# A nanobody against the loops of a Selenomonas SAF domain-containing protein

The surface covered by this nanobody is a patch of loops on a SAF domain-containing protein from Selenomonas. It combines lysine, arginine and glutamate side chains with tyrosine rings and a stretch of accessible backbone.

The target sequence, which may be one domain of the full protein: MAKAIIDHEPTIIPLTGPVSECITVAKRDLKAGEYIDGIGGYTTYGSIATAEETYAKGYVVYGLINKKTRMLKDAKKGQLLTLDMVELDTTTQLYQTRKLQDQMYNNGYALK

The starting nanobody: QVQLVESGGGLVQAGGSLRLSCAASGFTISGKNSYWYRQAPGKEREWVAAILGDDGSTRYADSVKGRFTISRDNAKNTVYLQMNSLKPEDTAVYYCNVKENPGDDGTLDYWGQGTQVTVSA

Modelled complex:
């Protein structure tokens, strides 16, 4: 089903929320002020962590990264990015939907 | 030969204005993110402004919002920083930076040598 959902609830909703998250890792040293070049680019890549650890540590969920995301702090190659290290693009539907999902599950993930 | 050359720095009284230029040669700035950073004596280099390559949108550090404007002229292959209402705290060496995805030769970003801006009380 290539176009199941446009502006609607997801086709599948887990009963208790996600059990793992794809989190963001610096692919090279990143300088405060520079912008991320998006998913699959040269600045970041995705890794896996448990949902519990992700929310407790404030890891940046990789799907929230786009080319409007800016580094607020320096990061070293291989460092796991945390929410305090980035300024996310809050104008996307993905960000707003993720924020609502996190509130629905009451999971403590601190998106603004 | 690839290089960025900043110009337009100097001494100015508080409340004054300067326009910095960053001329690129050996590569094109179109489509790339361009940045201004500054470094005051004894401090770490800090980000000042960015202009994004994809849509030309601009962003600024809080300390300069409303006073500084970054712009780009792709035909002249030049990035600018218009600095208005200058304060002594703006005193620093200003650096231009243009970032590129890694090529086969591993070139990731380009930096100029900097231009001094001094704002007297």
């Amino acid at each position: 089903m290539a176009k199941a959902i446009i502006d609607h609830e997801p086709t599948i909703i887990p009963l208790t929320g996600p059990v793992s998250e794809c989190i963001t890792v610096a692919k090279r040293d990143l300088k405060a002020g520079e912008y991320i070049d998006g998913i699959g680019g040269y600045t970041t890549y995705g890794s896996i962590a448990t949902a519990e650890e992700t929310y407790a540590k404030g890891y940046v969920v990789y799907g929230l990264i786009n080319k409007k995301t800016r580094m607020l702090k320096d990061a070293k190659k291989g460092q796991l990015l945390t929410l305090d290290m980035v300024e996310l693009d809050t104008t996307t539907q993905l960000y707003q939907t993720r924020k609502l999902q996190d509130q629905m599950y009451n999971n403590g993930y601190a998106l603004k | 030969q690839v290089q960025l050359v900043e110009s337009g720095g100097g001494l100015v009284q508080a409340g004054g204005s300067l326009r910095l230029s960053c001329a690129a040669s050996g590569f094109t700035i179109s489509g790339k993110n361009s940045y201004w950073y500054r470094q005051a004596p004894g401090k770490e280099r800090e980000w000042v402004a960015a202009i994004l390559g994809d849509d030309g949108s601009t962003r600024y550090a809080d300390s300069v919002k409303g006073r500084f404007t970054i712009s780009r002229d792709n035909a002249k292959n030049t990035v600018y920083l218009q600095m208005n209402s200058l304060k002594p705290e703006d005193t620093a060496v200003y650096y231009c930076n243009v970032k590129e995805n890694p090529g086969d030769d591993g070139t990731l970003d380009y930096w100029g040598q900097g231009t001094q801006v001094t704002v007297s009380a």

Residues are numbered sequentially along each chain, without an antibody numbering scheme. All structures and binding effects described here are computed, and none is an experimental finding.

In the starting complex, binder Y35 in CDR1 lies against target E34 and Y35 and hydrogen-bonds to the backbone of the latter. From CDR2, A50, L52 and R59 gather around target Y35, while D54 and D55 form salt bridges with target K67 and K68, respectively. In CDR3, K99 rests against target E34, and N101 and P102 against target Y42. The framework also takes part: Y37 hydrogen-bonds to the backbone of target A32, W47 covers target G33 and R70, and W111 meets target K31.

Each trial introduces mutations into the binder and is compared with the baseline, the best design up to that point. At first, this is the starting nanobody.

## CDR1, CDR2 and the target's paired lysines

Trial 1 introduces L52I/D54R in CDR2, and predicted affinity is far lower. In the baseline, L52 fits against target Y35 and K68, and D54 pairs with target K67. Isoleucine moves the side-chain branch nearer the backbone, and arginine sets a positive charge opposite a lysine. Either could be disruptive, but the variant cannot be placed reliably on the target, so its contacts are unknown.

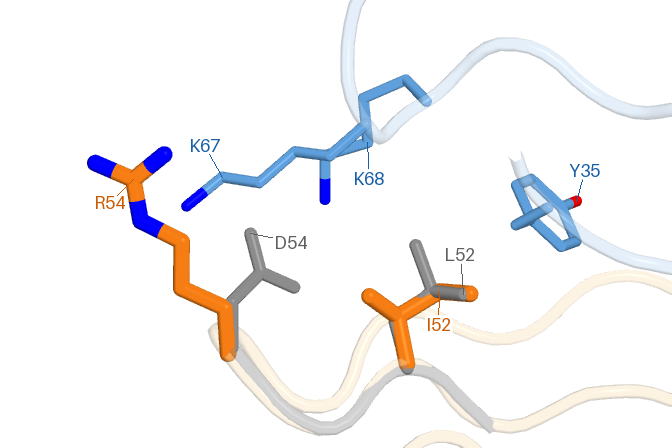
L52I/D54R laid onto the baseline pose near target Y35, K67 and K68, with old side chains in gray, new ones in orange and target residues in blue. These views use one predicted model apiece and draw its polar contacts as dashes; the text counts only contacts that most of the models share.

With D54S alone, in trial 2, predicted binding is reduced. Serine is short and neutral and cannot reproduce the aspartate's salt bridge to target K67. No dependable binding mode emerges, but this single change suggests that the charge pair helps to hold CDR2 in place.

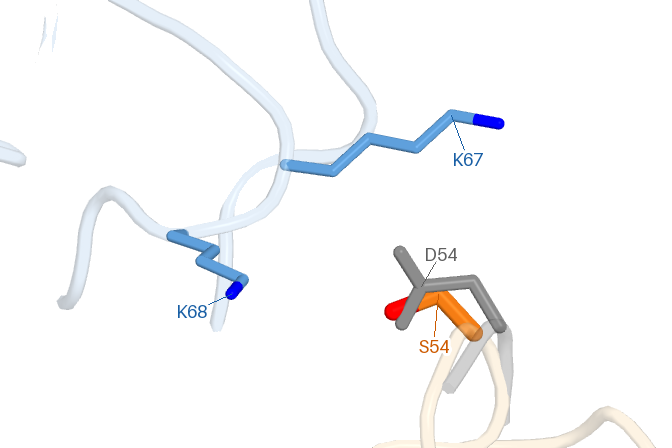
D54S beside target K67 and K68.

Trial 3, N33D/S57V, gives a much lower predicted affinity. Binder N33 in CDR1 only grazes target Y35, whereas S57 in CDR2 hydrogen-bonds to target K68. Valine has no hydroxyl for that bond, and aspartate adds a charge at the edge of an aromatic ring. The variant's position is uncertain, and the two effects cannot be separated.

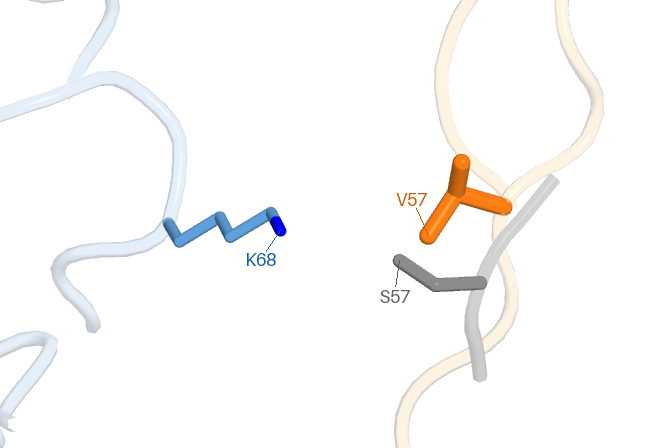
S57V beside target K68.

Predicted binding is also sharply reduced by Y35H/D54E in trial 4. Histidine offers a smaller ring than the binder tyrosine that lies against target E34 and Y35, and may not reach the same backbone hydrogen bond. Glutamate retains the charge that pairs with target K67 but carries it farther out. Both mutations look conservative, yet together they leave no well-defined complex.

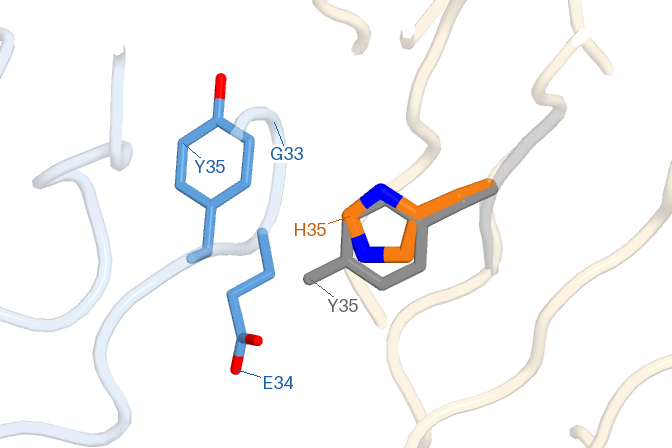
Y35H laid onto the baseline pose, with target G33, E34 and Y35.

## CDR3 and the rim of the site

In trial 5, L108H in CDR3 improves predicted binding. Neither the leucine nor the histidine holds a consistent contact with the target in this comparison, so the contacts do not explain the gain. A more polar side chain may simply suit this peripheral position. L108H is carried forward in the new baseline.

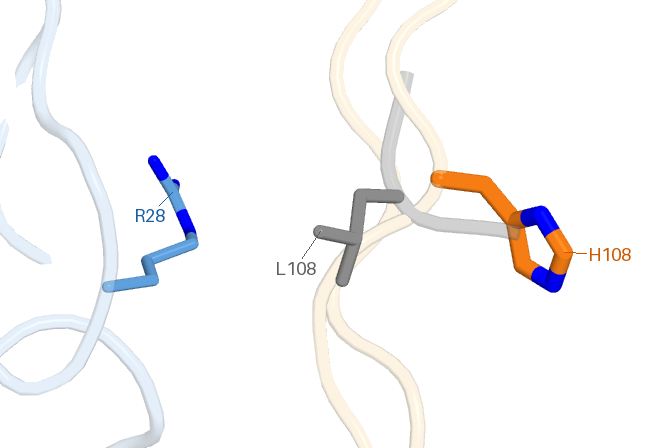
L108H with target R28.

Trial 6 tests N101Y, and predicted affinity is lower. The asparagine rests against target Y42. The tyrosine keeps that contact, extends to target D37 and T43, and hydrogen-bonds to target R28 and E34. Elsewhere, however, binder R59 loses its contact with target Y35 and moves away from the like-charged target K68. The larger ring may gain its local contacts at the expense of the fit across the site.

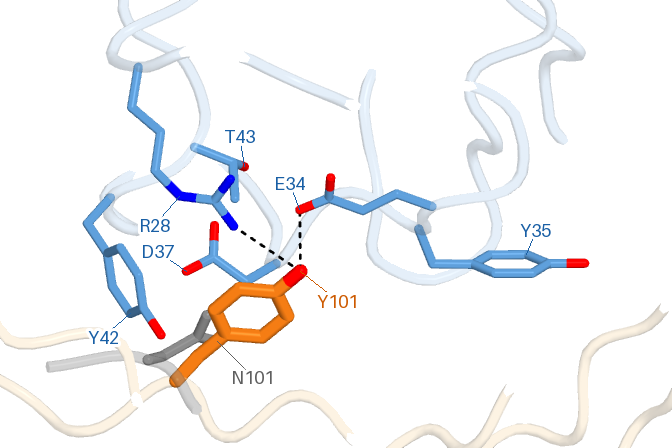
N101Y among target R28, E34, Y35, D37, Y42 and T43.

For G103Y/D104T, in trial 7, predicted binding is greatly reduced. Neither original residue engages the target consistently. The new tyrosine lies against target Y42 and the threonine brushes it, so the new contacts do not account for the loss. Giving up the flexibility of glycine or the charge of aspartate could be responsible.

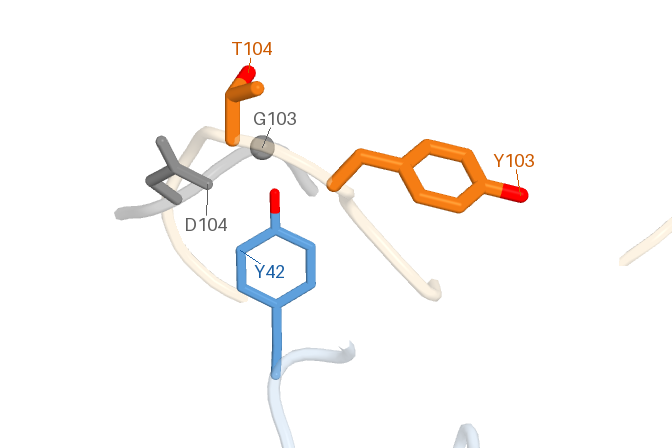
G103Y/D104T near target Y42, with the old binder laid onto the new pose.

Trial 8 changes only the glycine, as G103Q, and lowers predicted affinity. Position 103 has no lasting target contact before or after. Because glycine permits backbone angles that other residues disfavor, a reasonable inference is that it helps CDR3 adopt a suitable shape.

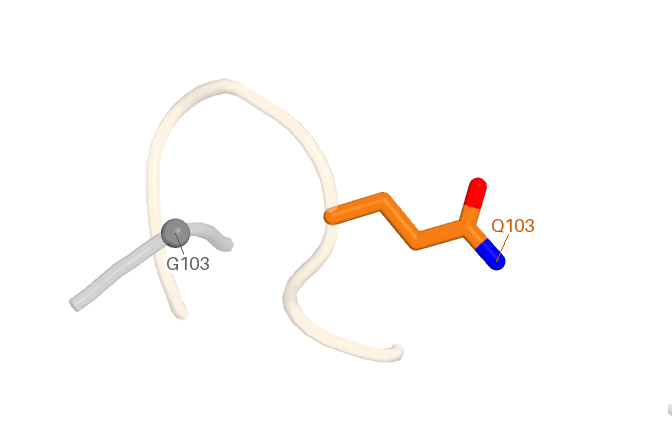
G103Q, with the old binder laid onto the new pose and no target residue close enough to be drawn.

The pair N33I/G103V in trial 9 leaves predicted affinity far below the baseline. Isoleucine replaces the polar residue that skims target Y35, and valine puts a restrictive, branched side chain in place of the CDR3 glycine. No reliable arrangement of the complex results. The loss fits a structural role for G103, although N33I may contribute.

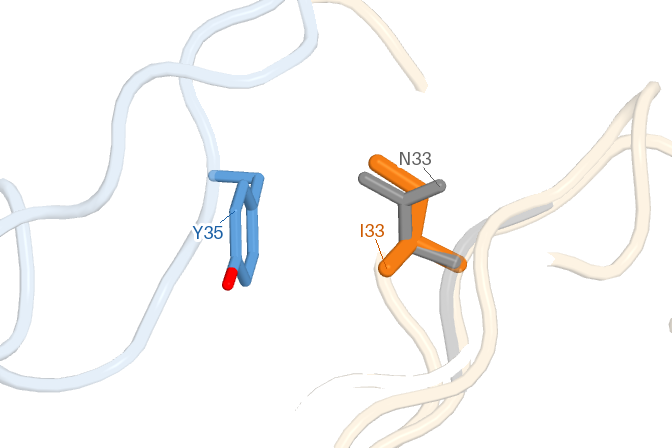
N33I laid onto the baseline pose beside target Y35.

## CDR3 and target K31

Trial 10 combines K99D/D109E, and predicted affinity is higher. Previously, binder K99 rested against target E34 and D109 had no regular partner. Now D99 and E109 both form salt bridges with target K31. Binder N97 gains a hydrogen bond to the same lysine, and D54 gains close contact with target K67, as it had in the starting complex.

The charge reversal removes a positive group from the neighborhood of target K31, and the extra length of glutamate plausibly brings position 109 within reach. These benefits appear to outweigh placing D99 near the like-charged target E34. Neither mutation is tested alone, so the credit belongs to the pair, which joins L108H in the baseline.

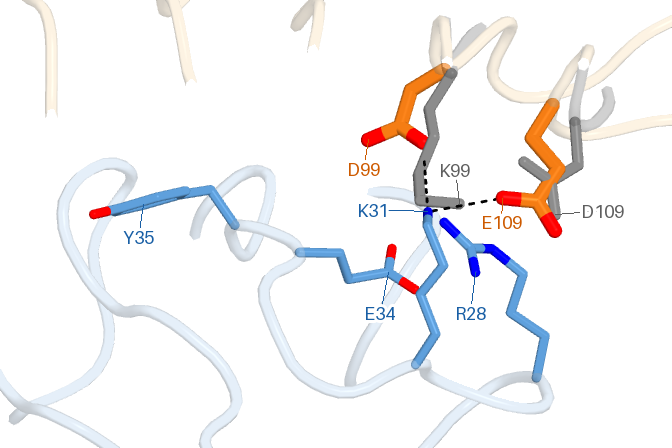
K99D/D109E with target R28, K31, E34 and Y35.

## The surroundings of target Y35 and K67

With L52F/R59L in trial 11, predicted binding is strongly reduced. Both baseline residues lie against target Y35, and L52 also meets target K68. Leucine at 59 would remove a positive charge near that lysine, but it lacks the reach of arginine, while phenylalanine adds bulk at 52. The complex is too uncertain to show which change matters more.

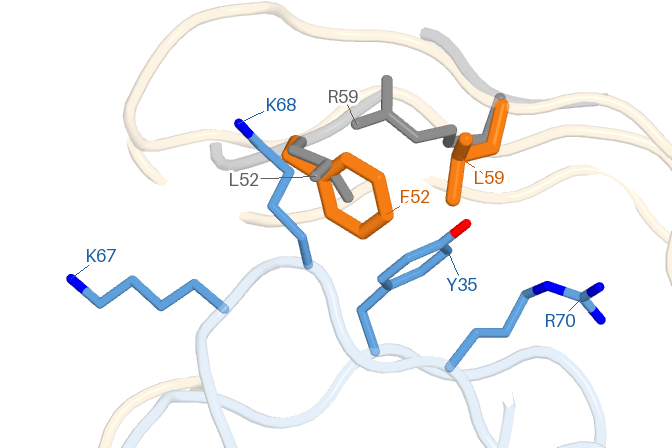
L52F/R59L laid onto the baseline pose, with target Y35, K67, K68 and R70.

Trial 12 makes the single mutation Y35L, and predicted affinity is much lower. The binder tyrosine lies along target E34 and hydrogen-bonds to the backbone of target Y35. Leucine remains hydrophobic but has neither a flat ring nor a hydroxyl, and the variant finds no convincing placement. Hydrophobicity alone seems insufficient against this polar stretch.

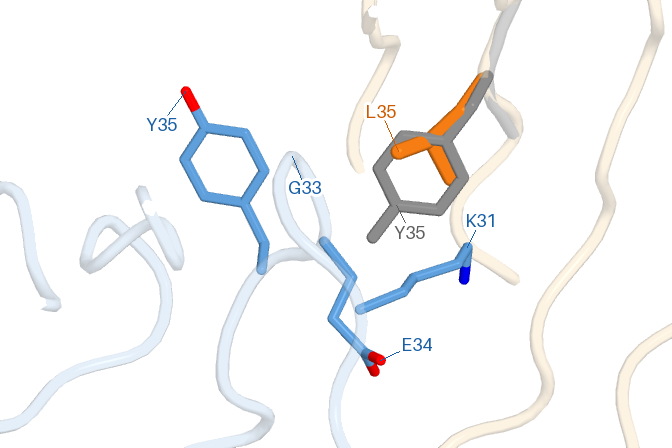
Y35L laid onto the baseline pose, with target K31, G33, E34 and Y35.

D54N, in trial 13, brings a large reduction in predicted binding. Asparagine is nearly the size and shape of aspartate but cannot form its salt bridge with target K67. Although the variant's own contacts are unresolved, this result and that of D54S point to the negative charge as the feature that matters.

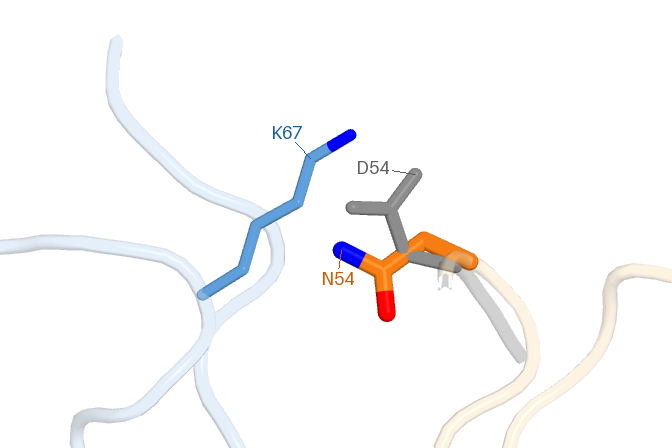
D54N laid onto the baseline pose beside target K67.

In trial 14, L52F/D54E makes predicted affinity far lower. Phenylalanine retains the leucine's contacts with target Y35 and K68, but glutamate fails to keep hold of target K67. The nanobody shifts, and its R59 is no longer close to target K68. A negative charge at 54 therefore does not guarantee the salt bridge: the longer side chain may overshoot, or the ring at 52 may displace the loop.

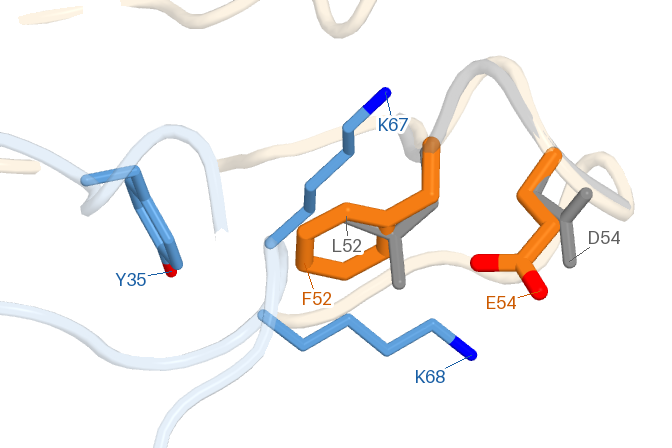
L52F/D54E with target Y35, K67 and K68, the old binder laid onto the new pose.

Trial 15 pairs Y35K/R59I, and predicted binding is heavily reduced. Lysine might attract target E34, but it gives up the ring and hydroxyl with which binder Y35 meets that residue and the adjacent backbone. Isoleucine is shorter than the arginine that reaches target Y35. With the binding mode undefined, neither mutation can be singled out.

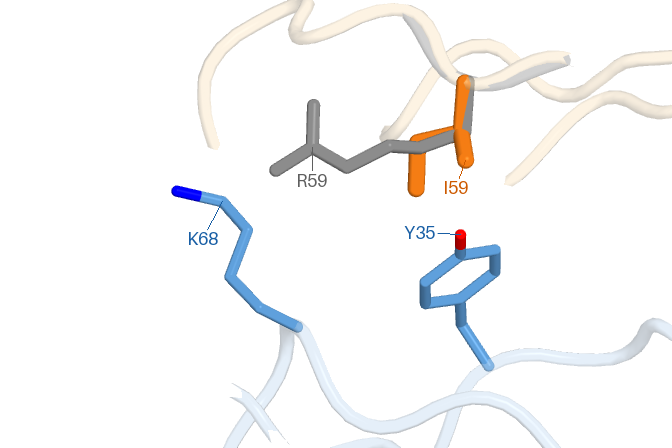
R59I laid onto the baseline pose near target Y35 and K68.

Predicted affinity is again much lower with L52Y/D54R in trial 16. Tyrosine demands more room than leucine between target Y35 and K68, and arginine would repel target K67 where aspartate attracts it. No trustworthy complex is obtained. As in trial 1, the charge reversal is a plausible cause, but it is confounded with the change at 52.

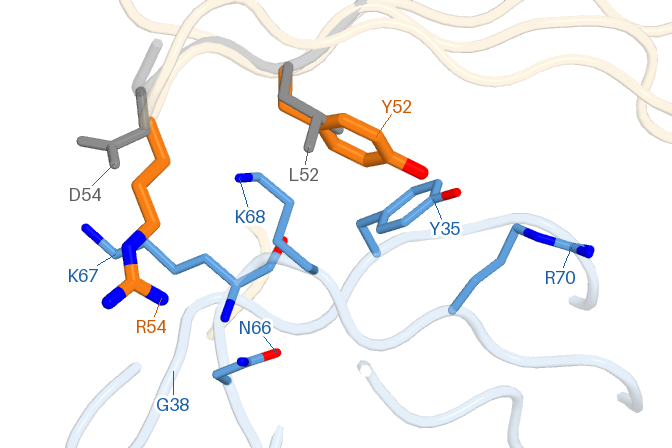
L52Y/D54R laid onto the baseline pose, with target Y35, K67, K68 and R70 among the surrounding residues.

## CDR1 and the base of CDR3

Trial 17 introduces N33K/N97G, and predicted binding is greatly reduced. Lysine puts a long, charged side chain where asparagine lightly touches target Y35. Glycine removes the side chain of N97, the likely source of its hydrogen bond to target K31, and may loosen the base of CDR3. The variant's placement is unresolved, so both explanations remain open.

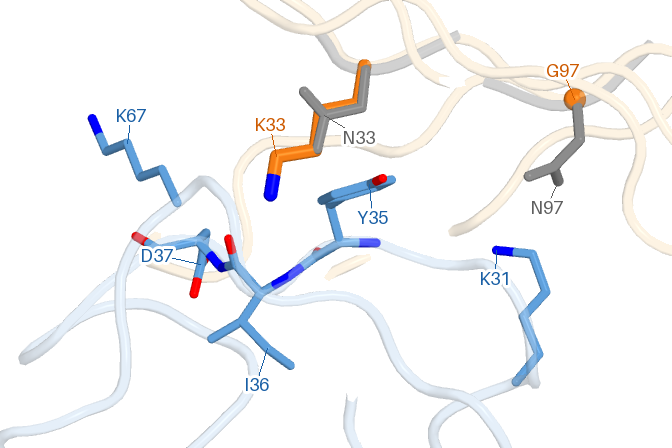
N33K/N97G laid onto the baseline pose, with target K31, Y35, I36, D37 and K67.

## The interface as a whole

The best design overall is that of trial 10, which carries K99D/L108H/D109E: QVQLVESGGGLVQAGGSLRLSCAASGFTISGKNSYWYRQAPGKEREWVAAILGDDGSTRYADSVKGRFTISRDNAKNTVYLQMNSLKPEDTAVYYCNVDENPGDDGTHEYWGQGTQVTVSA

Its predicted affinity is far higher than that of the starting nanobody, although the modelled interface is only moderately certain. In this complex, binder H108 lies against target R28 and binder Y37 also touches target K31, while the starting hydrogen bond from binder S57 to target K68 is no longer evident.

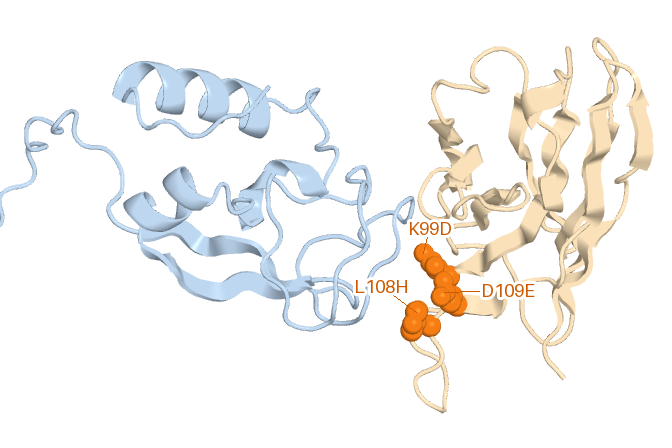
The final complex, with the target in pale blue, the binder in pale orange and side chains that differ from the start as orange spheres.

The predictions favor a binder that meets the target's lysines with well-placed acidic side chains. Binder D99 and E109, supported by N97, surround target K31, and binder D54 and D55 pair with target K67 and K68. Between these groups, the predictions favor tyrosine at binder position 35, where it offers both a ring and a hydrogen bond to the target backbone. Histidine is preferred to leucine at binder position 108, and glycine to glutamine at 103. The binder's Y37, W47, A50, D55, P102 and W111 all contribute contacts but are never varied.

The clearest changes to avoid are neutralizing binder D54, replacing binder Y35 with leucine, and enlarging binder N101 or G103, even where a larger residue adds contacts. Retaining binder N33, L52, S57, R59 and N97 is also prudent, though their replacements are tested only alongside other mutations.